The part of this target that the binder covers is mostly helical, a largely greasy surface with aromatic residues and lysines among its aliphatic side chains. A few strands and a loop add to its edge. The target is an organic solvent tolerance ABC transporter substrate-binding protein from Desulfobacterales, and the binder is a nanobody, numbered here sequentially along its chain. Every structure and every outcome below is a model's prediction; no experiment has tested any of them.

Target sequence: MITKWLGLSLVLMLVGMTTLVHGTPPMETLQKPMNEIVSILKDPQYREKDKKEVQREELWKIIRGIFDFREMSKRSLARNWKRFNSGQRDRFTDVFSTLLGNIYLNKVQGEYHDERVVYLGEAIIKDKKAIVKTEIVRENGKIPMNYHLRLHGKKWKIYDVIIEGVGLVKNYRTQFKKILRKVSPDQLIERLKKKNEAQKKKTAQQ

Starting binder sequence: QVQLVESGGGLVQPGRSLRLSCAASGYFFFFFNMAWYRQAPGKQRELVASIMFDFTISYADSVKGRFTISRDNGKNTVYLQMNSLKPEDTAVYYCNVFGYTYWGQGTQVTVSS

Backbone model:
Amino acid sequence: MITKWLGLSLVLMLVGMTTLVHGTPPMETLQKPMNEIVSILKDPQYREKDKKEVQREELWKIIRGIFDFREMSKRSLARNWKRFNSGQRDRFTDVFSTLLGNIYLNKVQGEYHDERVVYLGEAIIKDKKAIVKTEIVRENGKIPMNYHLRLHGKKWKIYDVIIEGVGLVKNYRTQFKKILRKVSPDQLIERLKKKNEAQKKKTAQQ
Amino acid sequence: QVQLVESGGGLVQPGRSLRLSCAASGYFFFFFNMAWYRQAPGKQRELVASIMFDFTISYADSVKGRFTISRDNGKNTVYLQMNSLKPEDTAVYYCNVFGYTYWGQGTQVTVSS
Repeated sequence: MITKWLGLSLVLMLVGMTTLVHGTPPMETLQKPMNEIVSILKDPQYREKDKKEVQREELWKIIRGIFDFREMSKRSLARNWKRFNSGQRDRFTDVFSTLLGNIYLNKVQGEYHDERVVYLGEAIIKDKKAIVKTEIVRENGKIPMNYHLRLHGKKWKIYDVIIEGVGLVKNYRTQFKKILRKVSPDQLIERLKKKNEAQKKKTAQQ
Repeated sequence: QVQLVESGGGLVQPGRSLRLSCAASGYFFFFFNMAWYRQAPGKQRELVASIMFDFTISYADSVKGRFTISRDNGKNTVYLQMNSLKPEDTAVYYCNVFGYTYWGQGTQVTVSS
């Protein structure tokens, strides 16, 4: 059974006076790539195990276009971001985004059944940040998923996902703060790289 | 919002063991950092143990060597194995997503002769 996504009404957040929003609204920015992601997850050409890596690569192409992984990395490192030079920031962003992709895509690819995304509303905050509220509708219930976006040039990009009230950025910030008390930026990057290598082995075997 | 339900508390004699369980909701439970806290009567809630999404573990000094935190991501469950219990371990024990204020009702542990 193929389920199409339906958009919800745009909700503008007003602060005293009507504020004009520039550019494409945040919710609209997400709907097309999210529909493409669901379409790829449903596509029977990827059902066989030997097609899952190709499916992941196609999903990843879309995800790279809608996530601001550098901003996500900056927020996840918080005040420790200043300890990283330009090259380290690039390398951290690469290994961290890869880690997130491997972990979350493996779960979604393995557990997708007919989930659909319902868009509940949006709010724009000081012209540069936004929240898009959604639910992932499953046979057994709904998963609240709120996207925090910022304007990067003319496009809204996701820098955090709040899942059932738990923020990905805050959760990783806690972890990285603890690690960075005892290790250098390069050592953290190497730990994440090793976790990515270990995750690839598990995915290849299963 | 994540729901947390603690169980496994009870009344035990000093030197005995208890295993606490925390059933958690959430599609992404396996990425959450989890912790056990406890609160004795008249005292502030204190961190007892934490287990990160990558299974990195830490303990309060007062329980190190006696308590073991673990997680089963397939069952959305965090455990606290409490061995060699002492009267000063008497408290309400709470499961928590580390860094958040989501609390269950807790489970009472009472260690007394």

In the starting model, the binder's first loop lays Tyr27, Phe28, Phe30, Phe31 and Phe32 over the target, touching residues such as Ile103, Lys107, Ile163 and Val166. The second loop brings Phe53 to the target's Tyr172 and Gln175, and Asp54 to Lys195. The third adds Phe98, Tyr100 and Tyr102 near the 165–174 stretch. Each mutant below is compared with the running best, which at first is this starting design.

Q: Asp54, in the second loop, forms a salt bridge with the target's Lys195 and a hydrogen bond with Gln175. Does binding survive aspartate 54 to glycine intact?

A: No, it is predicted to weaken, and the running best stays. Gly54 has only a faint contact with Lys195 left. The likely reason is charge: glycine has no side chain with which to answer the lysine.

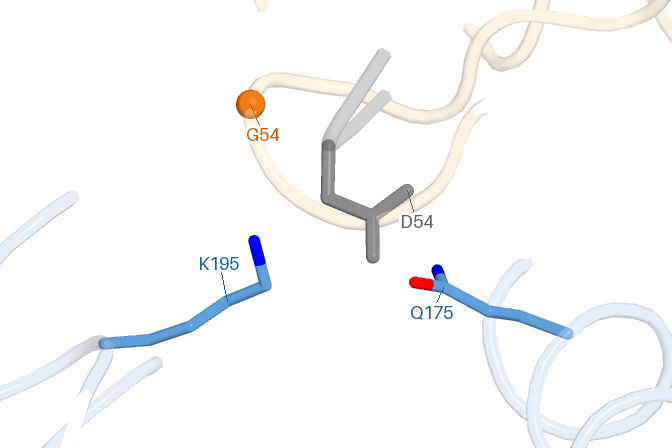
Aspartate 54 to glycine, with the target's Gln175 and Lys195 in blue, the old side chain in gray and the new one in orange. Throughout, dashed lines are the polar contacts of just the one model drawn; a bond that most other predictions lack is treated as absent in the text.

Q: The same Asp54, with the same two partners, can also be replaced by a small polar residue. I was wondering whether you might tell me if aspartate 54 to serine makes this a weaker binder of the target.

A: Yes, a much weaker one by prediction, so Asp54 stays. The model no longer settles on a placement for the binder, which leaves no new contacts to read. Serine is polar but uncharged, so losing the pairing with Lys195 probably matters again. Why serine fares worse than glycine, the contacts do not say.

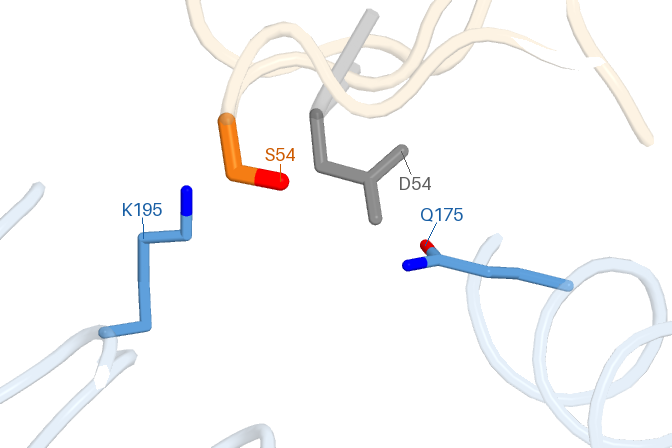
Aspartate 54 to serine, with the target's Gln175 and Lys195.

Q: Tyr102, in the third loop, packs against the target's Gly165 and uses its side chain to hydrogen-bond that residue's backbone. Is tyrosine 102 to leucine tolerated without loss of affinity?

A: Yes, predicted affinity is about unchanged, and the running best is kept. Leu102 holds no lasting contact with the target, while the binder's Asn33 picks up a hydrogen bond to Asn171. The tyrosine's contacts seem to contribute little here, perhaps because they lie on a single small glycine.

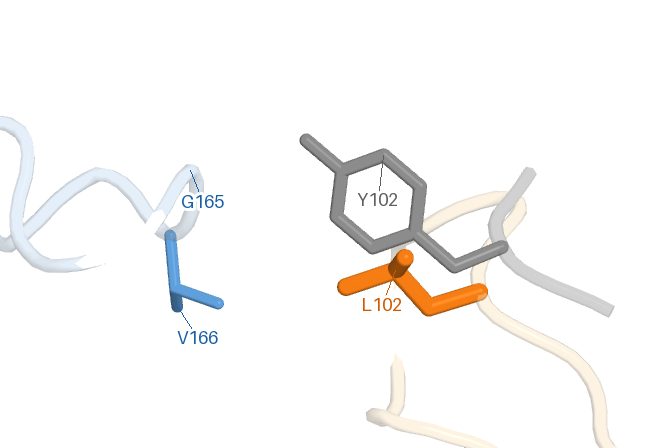
Tyrosine 102 to leucine, with the target's Gly165 and Val166.

Q: Two substitutions now come together. Phe30 packs on the target's Ile103 and Lys107; Tyr100 packs on Val166 and Lys170 and hydrogen-bonds the backbone of Gly167. Does binding survive phenylalanine 30 to leucine with tyrosine 100 to glycine?

A: No, it is predicted to weaken severely, and neither substitution is carried forward. The model finds no dependable placement. Both changes remove an aromatic ring, which may cost packing, but this mutant cannot show which one does the harm.

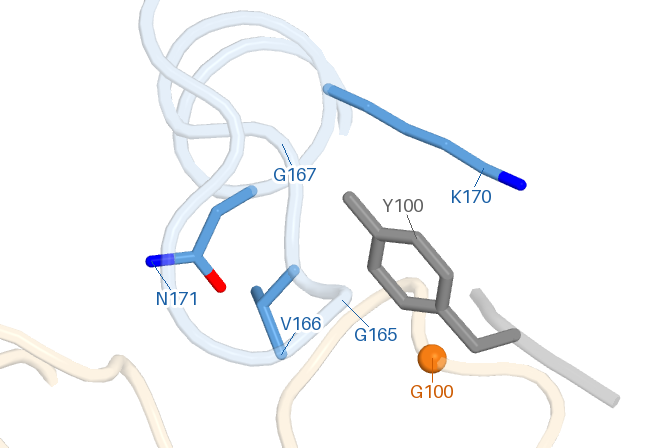
Tyrosine 100 to glycine, with the target's Gly165, Val166, Gly167, Lys170 and Asn171.

Q: Tyr100 changes again, this time alongside Phe31, which packs on the target's Tyr104 and hydrogen-bonds Asn171 through its own backbone. I was wondering whether you might tell me if phenylalanine 31 to arginine plus tyrosine 100 to arginine makes a weaker binder.

A: Yes, far weaker by prediction, and the running best is unchanged. Once more the modelled complex falls apart, so there is no new interface to inspect. One plausible cause is charge, since Tyr100 sits against the target's Lys170 and an arginine there would set positive beside positive. The two changes still cannot be separated.

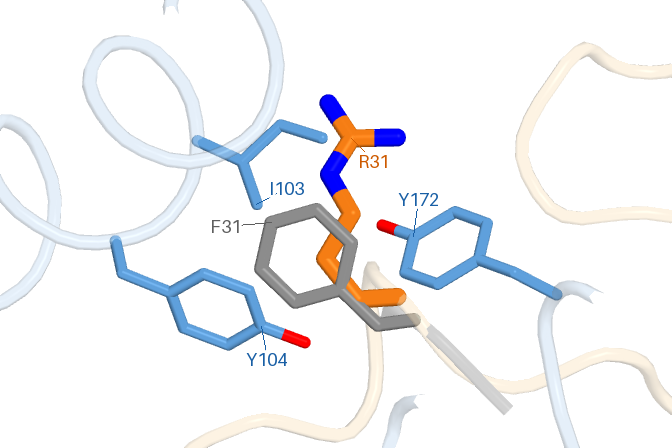
Phenylalanine 31 to arginine, with the target's Ile103, Tyr104 and Tyr172.

Q: Next, Phe28, which packs on the target's Ile163, changes together with Asp54, the partner of Lys195 and Gln175. Is phenylalanine 28 to isoleucine with aspartate 54 to tyrosine tolerated without loss of affinity?

A: No, predicted affinity drops, and both original residues stay. The whole binder shifts on the target. Ile28 only grazes Val166, and Tyr54 packs on Ile103 instead of pairing with Lys195. Phe30 gains Val108, but Asn33 loses its hydrogen bond to the backbone of Asn171. The lost charge at position 54 is a likely factor, though the change at 28 may share the blame.

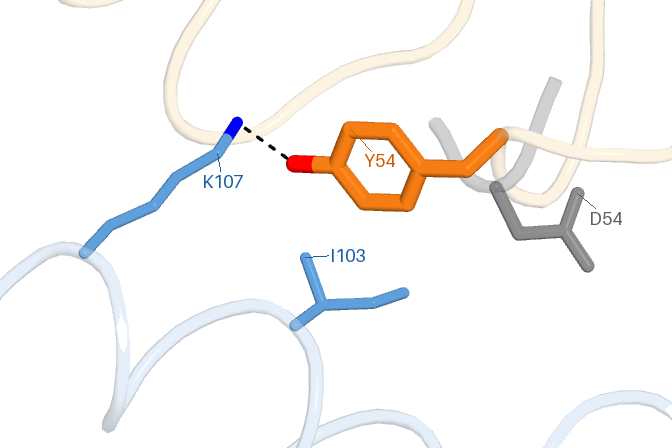
Aspartate 54 to tyrosine, with the target's Ile103 and Lys107 and the old binder laid onto the new pose.

Q: Phe32 packs on the target's Val166, and Phe53 packs on Tyr172 and Gln175. Does binding survive phenylalanine 32 to tyrosine with phenylalanine 53 to valine intact?

A: No, it is predicted to weaken, and the running best remains. Tyr32 keeps Val166 and adds a hydrogen bond to Glu164. Val53, however, makes only slight contact with Ile103, Tyr104 and Tyr172, and Asp54 loses its hydrogen bond to Gln175. Valine's smaller size may explain the thin contact at 53, but the pair was tested only as a pair.

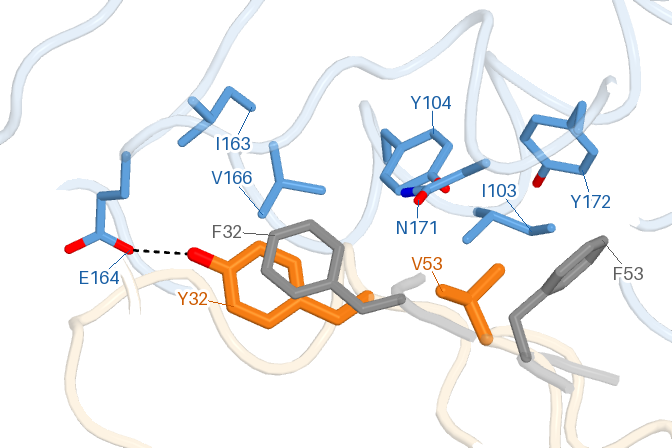
Phenylalanine 32 to tyrosine and phenylalanine 53 to valine, with the target's Ile103, Tyr104, Ile163, Glu164, Val166, Asn171 and Tyr172.

Q: Gly26, at the start of the first loop, has only a light contact with the target's Glu164. I was wondering whether you might tell me if glycine 26 to aspartate makes this a weaker binder.

A: Yes, a far weaker one by prediction, so the glycine stays. No trustworthy pose comes out of the model. Aspartate and Glu164 are both negative, so repulsion between them is a reasonable guess.

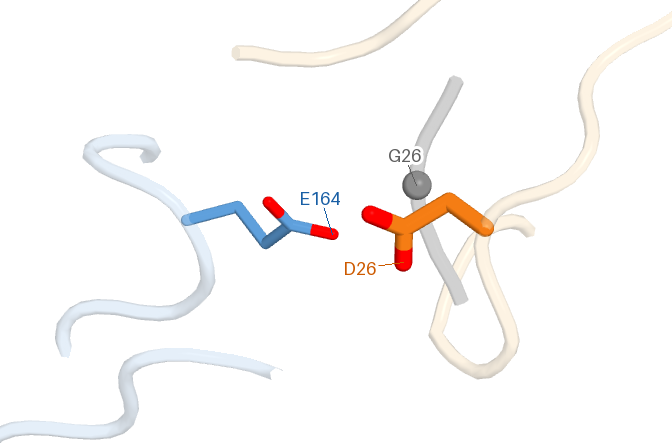
Glycine 26 to aspartate, with the target's Glu164.

Q: Thr56, in the second loop, just reaches the target's Gln175. Is threonine 56 to isoleucine tolerated without loss of affinity?

A: Yes, and predicted affinity improves. This mutant becomes the running best, so Ile56 is carried forward. Ile56 packs on Gln175 and Ile179 and hydrogen-bonds Gln175 through its backbone. Phe28 also gains Ile136, and Phe31 gains Leu100. Some polar contacts go, among them the hydrogen bonds from Ser50 to Lys178 and from Asp54 to Gln175. A greasier side chain probably suits the greasy neighbors here better than threonine does.

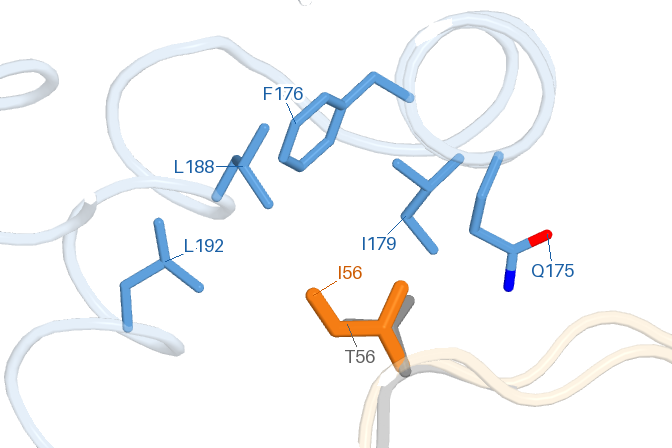
Threonine 56 to isoleucine, with the target's Gln175, Phe176, Ile179, Leu188 and Leu192 and the old binder laid onto the new pose.

Q: With Ile56 in place, two more substitutions arrive together. Ile51 lightly touches the target's Gln175, and Val97 packs on Val166. Does binding survive isoleucine 51 to leucine with valine 97 to alanine?

A: No, it is predicted to weaken severely, and the running best stays. Neither new residue holds a steady contact. Phe98 gains Val166 but loses its backbone hydrogen bond to Asn171, Ile56 loses its own to Gln175, and framework Leu47 leaves Lys178. Alanine is smaller than valine and may leave Val166 poorly covered, but the share of each change is unknown.

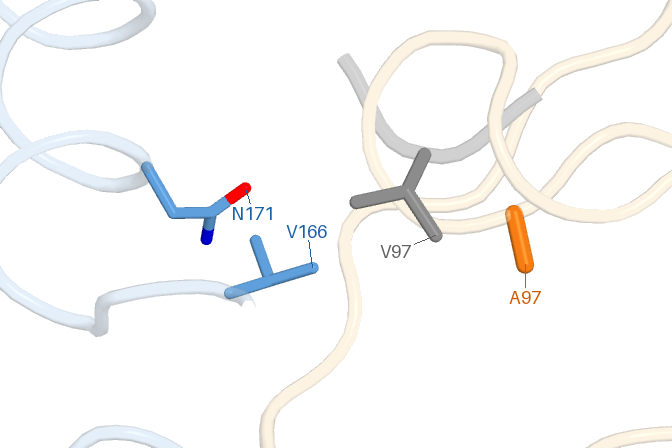
Valine 97 to alanine, with the target's Val166 and Asn171.

Q: Ile56 packs on the target's Gln175 and Ile179, and nearby Ser58 lightly touches Gln175 and Lys178. I was wondering whether you might tell me if isoleucine 56 to leucine with serine 58 to asparagine makes a weaker binder.

A: Not weaker; stronger, by prediction. Leu56 and Asn58 both join the running best. Leu56 keeps the backbone hydrogen bond to Gln175 and now packs on Leu188 and Arg191. Asn58 packs on Lys178 and hydrogen-bonds Lys182. Elsewhere, Met52 reaches Phe96. The longer polar side chain at 58 may suit the lysines, but the gain belongs to the pair.

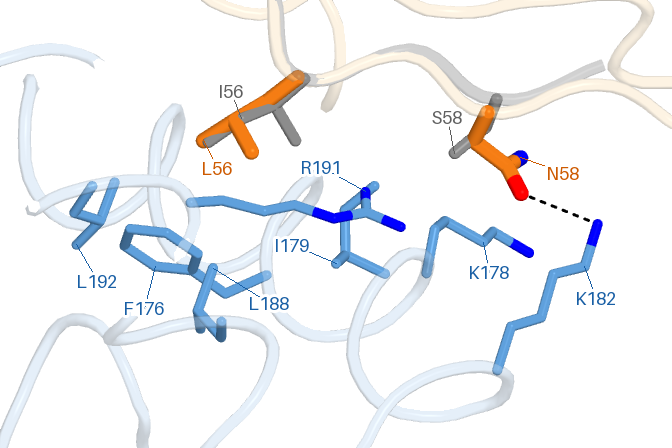
Isoleucine 56 to leucine and serine 58 to asparagine, with the target's Phe176, Lys178, Ile179, Lys182, Leu188, Arg191 and Leu192.

Q: Met52 now packs on the target's Phe96, Tyr172, Gln175 and Phe176, while Asn58 packs on Lys178 and hydrogen-bonds Lys182. Is methionine 52 to histidine with asparagine 58 to tyrosine tolerated without loss of affinity?

A: No, a large loss is predicted, and both residues stay as they were. His52 gains a hydrogen bond to Asn171 but gives up Phe96 and Phe176. Tyr58 packs on both lysines without the hydrogen bond. Phe32 also leaves Ile163 and Leu168. Histidine is more polar than methionine and may fit this greasy spot less well, though the change at 58 could be as costly.

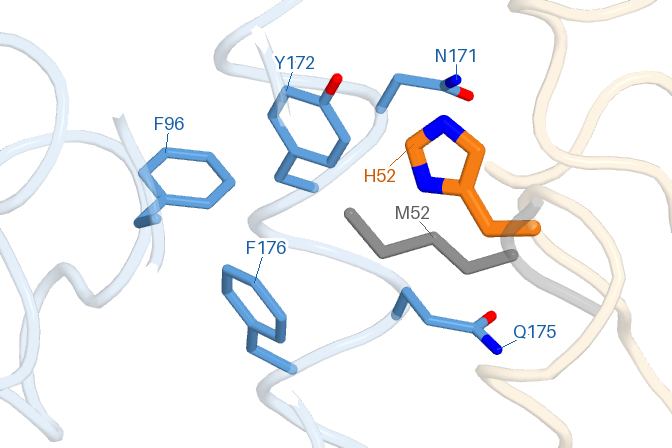
Methionine 52 to histidine, with the target's Phe96, Asn171, Tyr172, Gln175 and Phe176.

Q: Phe98, in the third loop, packs on the target's Thr174, Gln175 and Lys178, and its backbone hydrogen-bonds Asn171. Does binding survive phenylalanine 98 to asparagine intact?

A: Yes, about intact by prediction, and the running best is kept. Asn98 loses the packing but retains the backbone hydrogen bond. Since the partners of the ring are largely polar, losing a greasy contact with them may cost little.

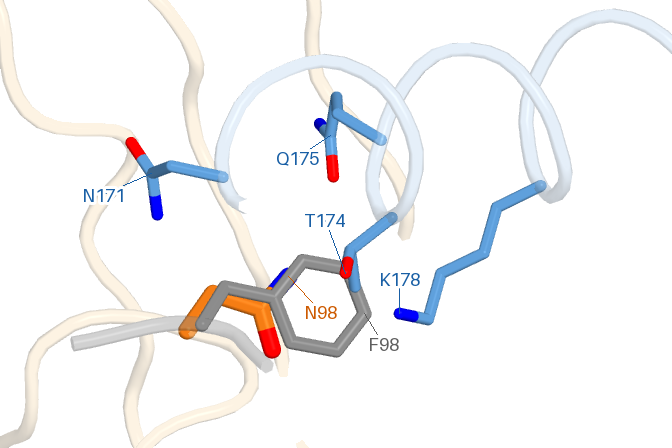
Phenylalanine 98 to asparagine, with the target's Asn171, Thr174, Gln175 and Lys178.

Q: Phe53 now packs on the target's Leu99, Leu100, Ile103 and Tyr172. I was wondering whether you might tell me if phenylalanine 53 to aspartate makes this a weaker binder.

A: Yes, a weaker binder by prediction, so the phenylalanine stays. Asp53 still packs on Ile103 and Tyr172 and adds a hydrogen bond to Tyr172, but both leucines are lost. Phe32 also lets go of Ile163 and Leu168. A charged side chain is probably a poor match for a patch this greasy.

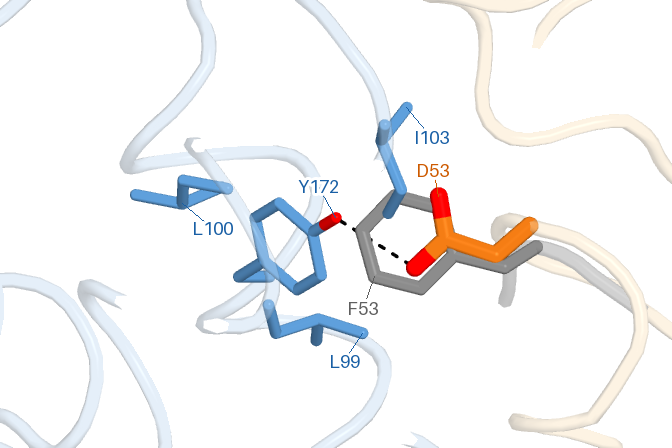
Phenylalanine 53 to aspartate, with the target's Leu99, Leu100, Ile103 and Tyr172.

Q: The same Phe53, with the same four partners, can instead give way to another greasy residue. Is phenylalanine 53 to leucine tolerated without loss of affinity?

A: No, predicted affinity falls here too, and Phe53 remains. Leu53 keeps Ile103 and Tyr172 but not Leu99 or Leu100. Tyr27 also loses its contacts with Lys107. Being greasy does not seem to be enough; the smaller leucine probably covers less of the patch than the ring does.

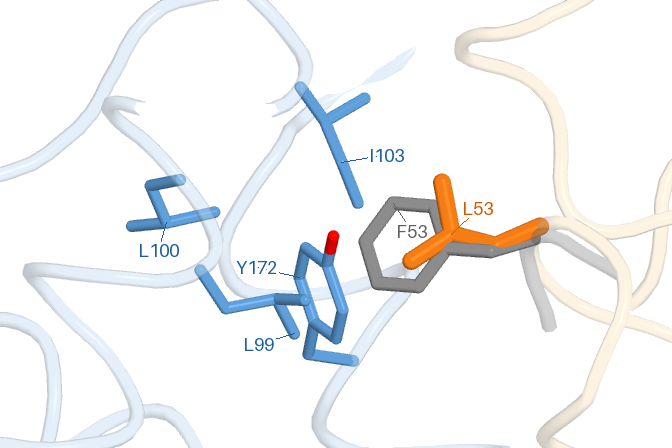
Phenylalanine 53 to leucine, with the target's Leu99, Leu100, Ile103 and Tyr172.

Q: Tyr100 still packs on the target's Val166 and Lys170 and hydrogen-bonds the backbone of Gly167. Does binding survive tyrosine 100 to methionine, made alone, intact?

A: Yes, roughly intact by prediction, and the running best does not change. Met100 keeps no stable contact, and Met52 loses Phe96. The contacts alone do not explain why so little changes, though they suggest that the tyrosine is not essential in this background.

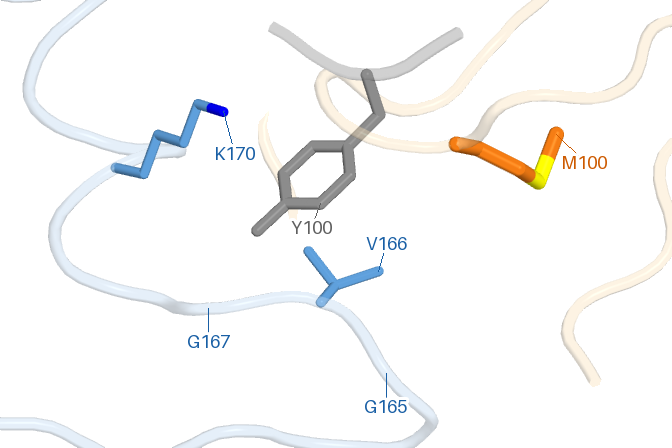
Tyrosine 100 to methionine, with the target's Gly165, Val166, Gly167 and Lys170.

Q: Phe28 now packs on the target's Ile143, Met145 and Ile163. I was wondering whether you might tell me if phenylalanine 28 to tryptophan makes a weaker binder.

A: Not weaker, just about equivalent by prediction, so Phe28 stays. Trp28 leaves all three greasy partners and only brushes Glu164. Phe30 gains Tyr104 and Phe31 gains Ile163, which may offset part of the loss.

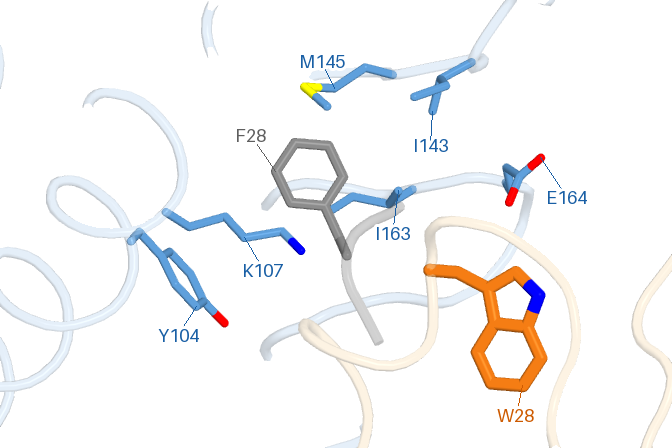
Phenylalanine 28 to tryptophan, with the target's Tyr104, Lys107, Ile143, Met145, Ile163 and Glu164.

Q: Asn33, at the end of the first loop, packs on the target's Asn171 and Gln175. It also hydrogen-bonds Asn171 twice, once through its backbone and once from its side chain to the target's backbone. Is asparagine 33 to alanine tolerated without loss of affinity?

A: Yes, and predicted affinity improves by a large margin. This mutant becomes the running best, with Ala33 carried forward. Ala33 keeps only the backbone hydrogen bond to Asn171, and Tyr27 loses its own to Lys107. The count of contacts goes down, so contacts do not explain the gain; a small nonpolar residue may simply be easier to bury here than a polar one.

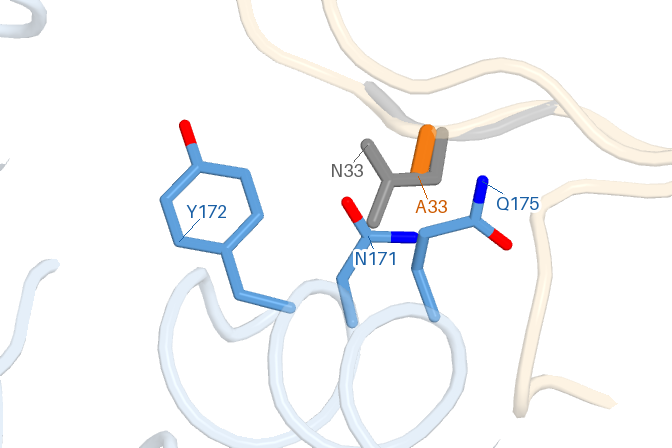
Asparagine 33 to alanine, with the target's Asn171, Tyr172 and Gln175.

The last mutant is the overall best. It differs from the start by Ala33, Leu56 and Asn58, is predicted to bind far better, and has a confidently modelled interface.

Final binder sequence: QVQLVESGGGLVQPGRSLRLSCAASGYFFFFFAMAWYRQAPGKQRELVASIMFDFLINYADSVKGRFTISRDNGKNTVYLQMNSLKPEDTAVYYCNVFGYTYWGQGTQVTVSS

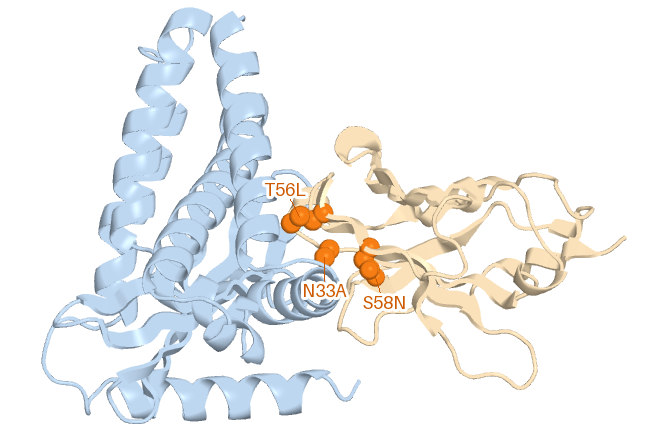
The whole final complex, with the target in pale blue, the binder in pale orange and the side chains that differ from the start as orange spheres.

What does this target want from a binder? The predictions favor a large aromatic at position 53, over the target's Leu99, Leu100, Ile103 and Tyr172; leucine and aspartate both fall short there. They favor a negative charge at 54 to meet Lys195, since no replacement tried there holds up, though tyrosine came with a second change. At 56 they favor a greasy side chain near Ile179, Leu188 and Arg191. Asparagine at 58 looks well suited to Lys178 and Lys182, but its gain arrived together with Leu56. At 33, small and nonpolar beats asparagine.

Other positions look more forgiving. Single changes at 28, 98, 100 and 102 leave the prediction about where it was, so those side chains are reasonable places to explore. That freedom has limits: glycine or arginine at 100 appeared only in pairs that failed badly, and the cause there is unresolved. The same doubt covers the paired changes at 30, 31, 32, 51, 52 and 97, where keeping the original residue is the cautious choice. What the predictions most clearly advise against is a negative charge at 26, beside Glu164, a charge or a smaller side chain at 53, and the loss of the charge at 54.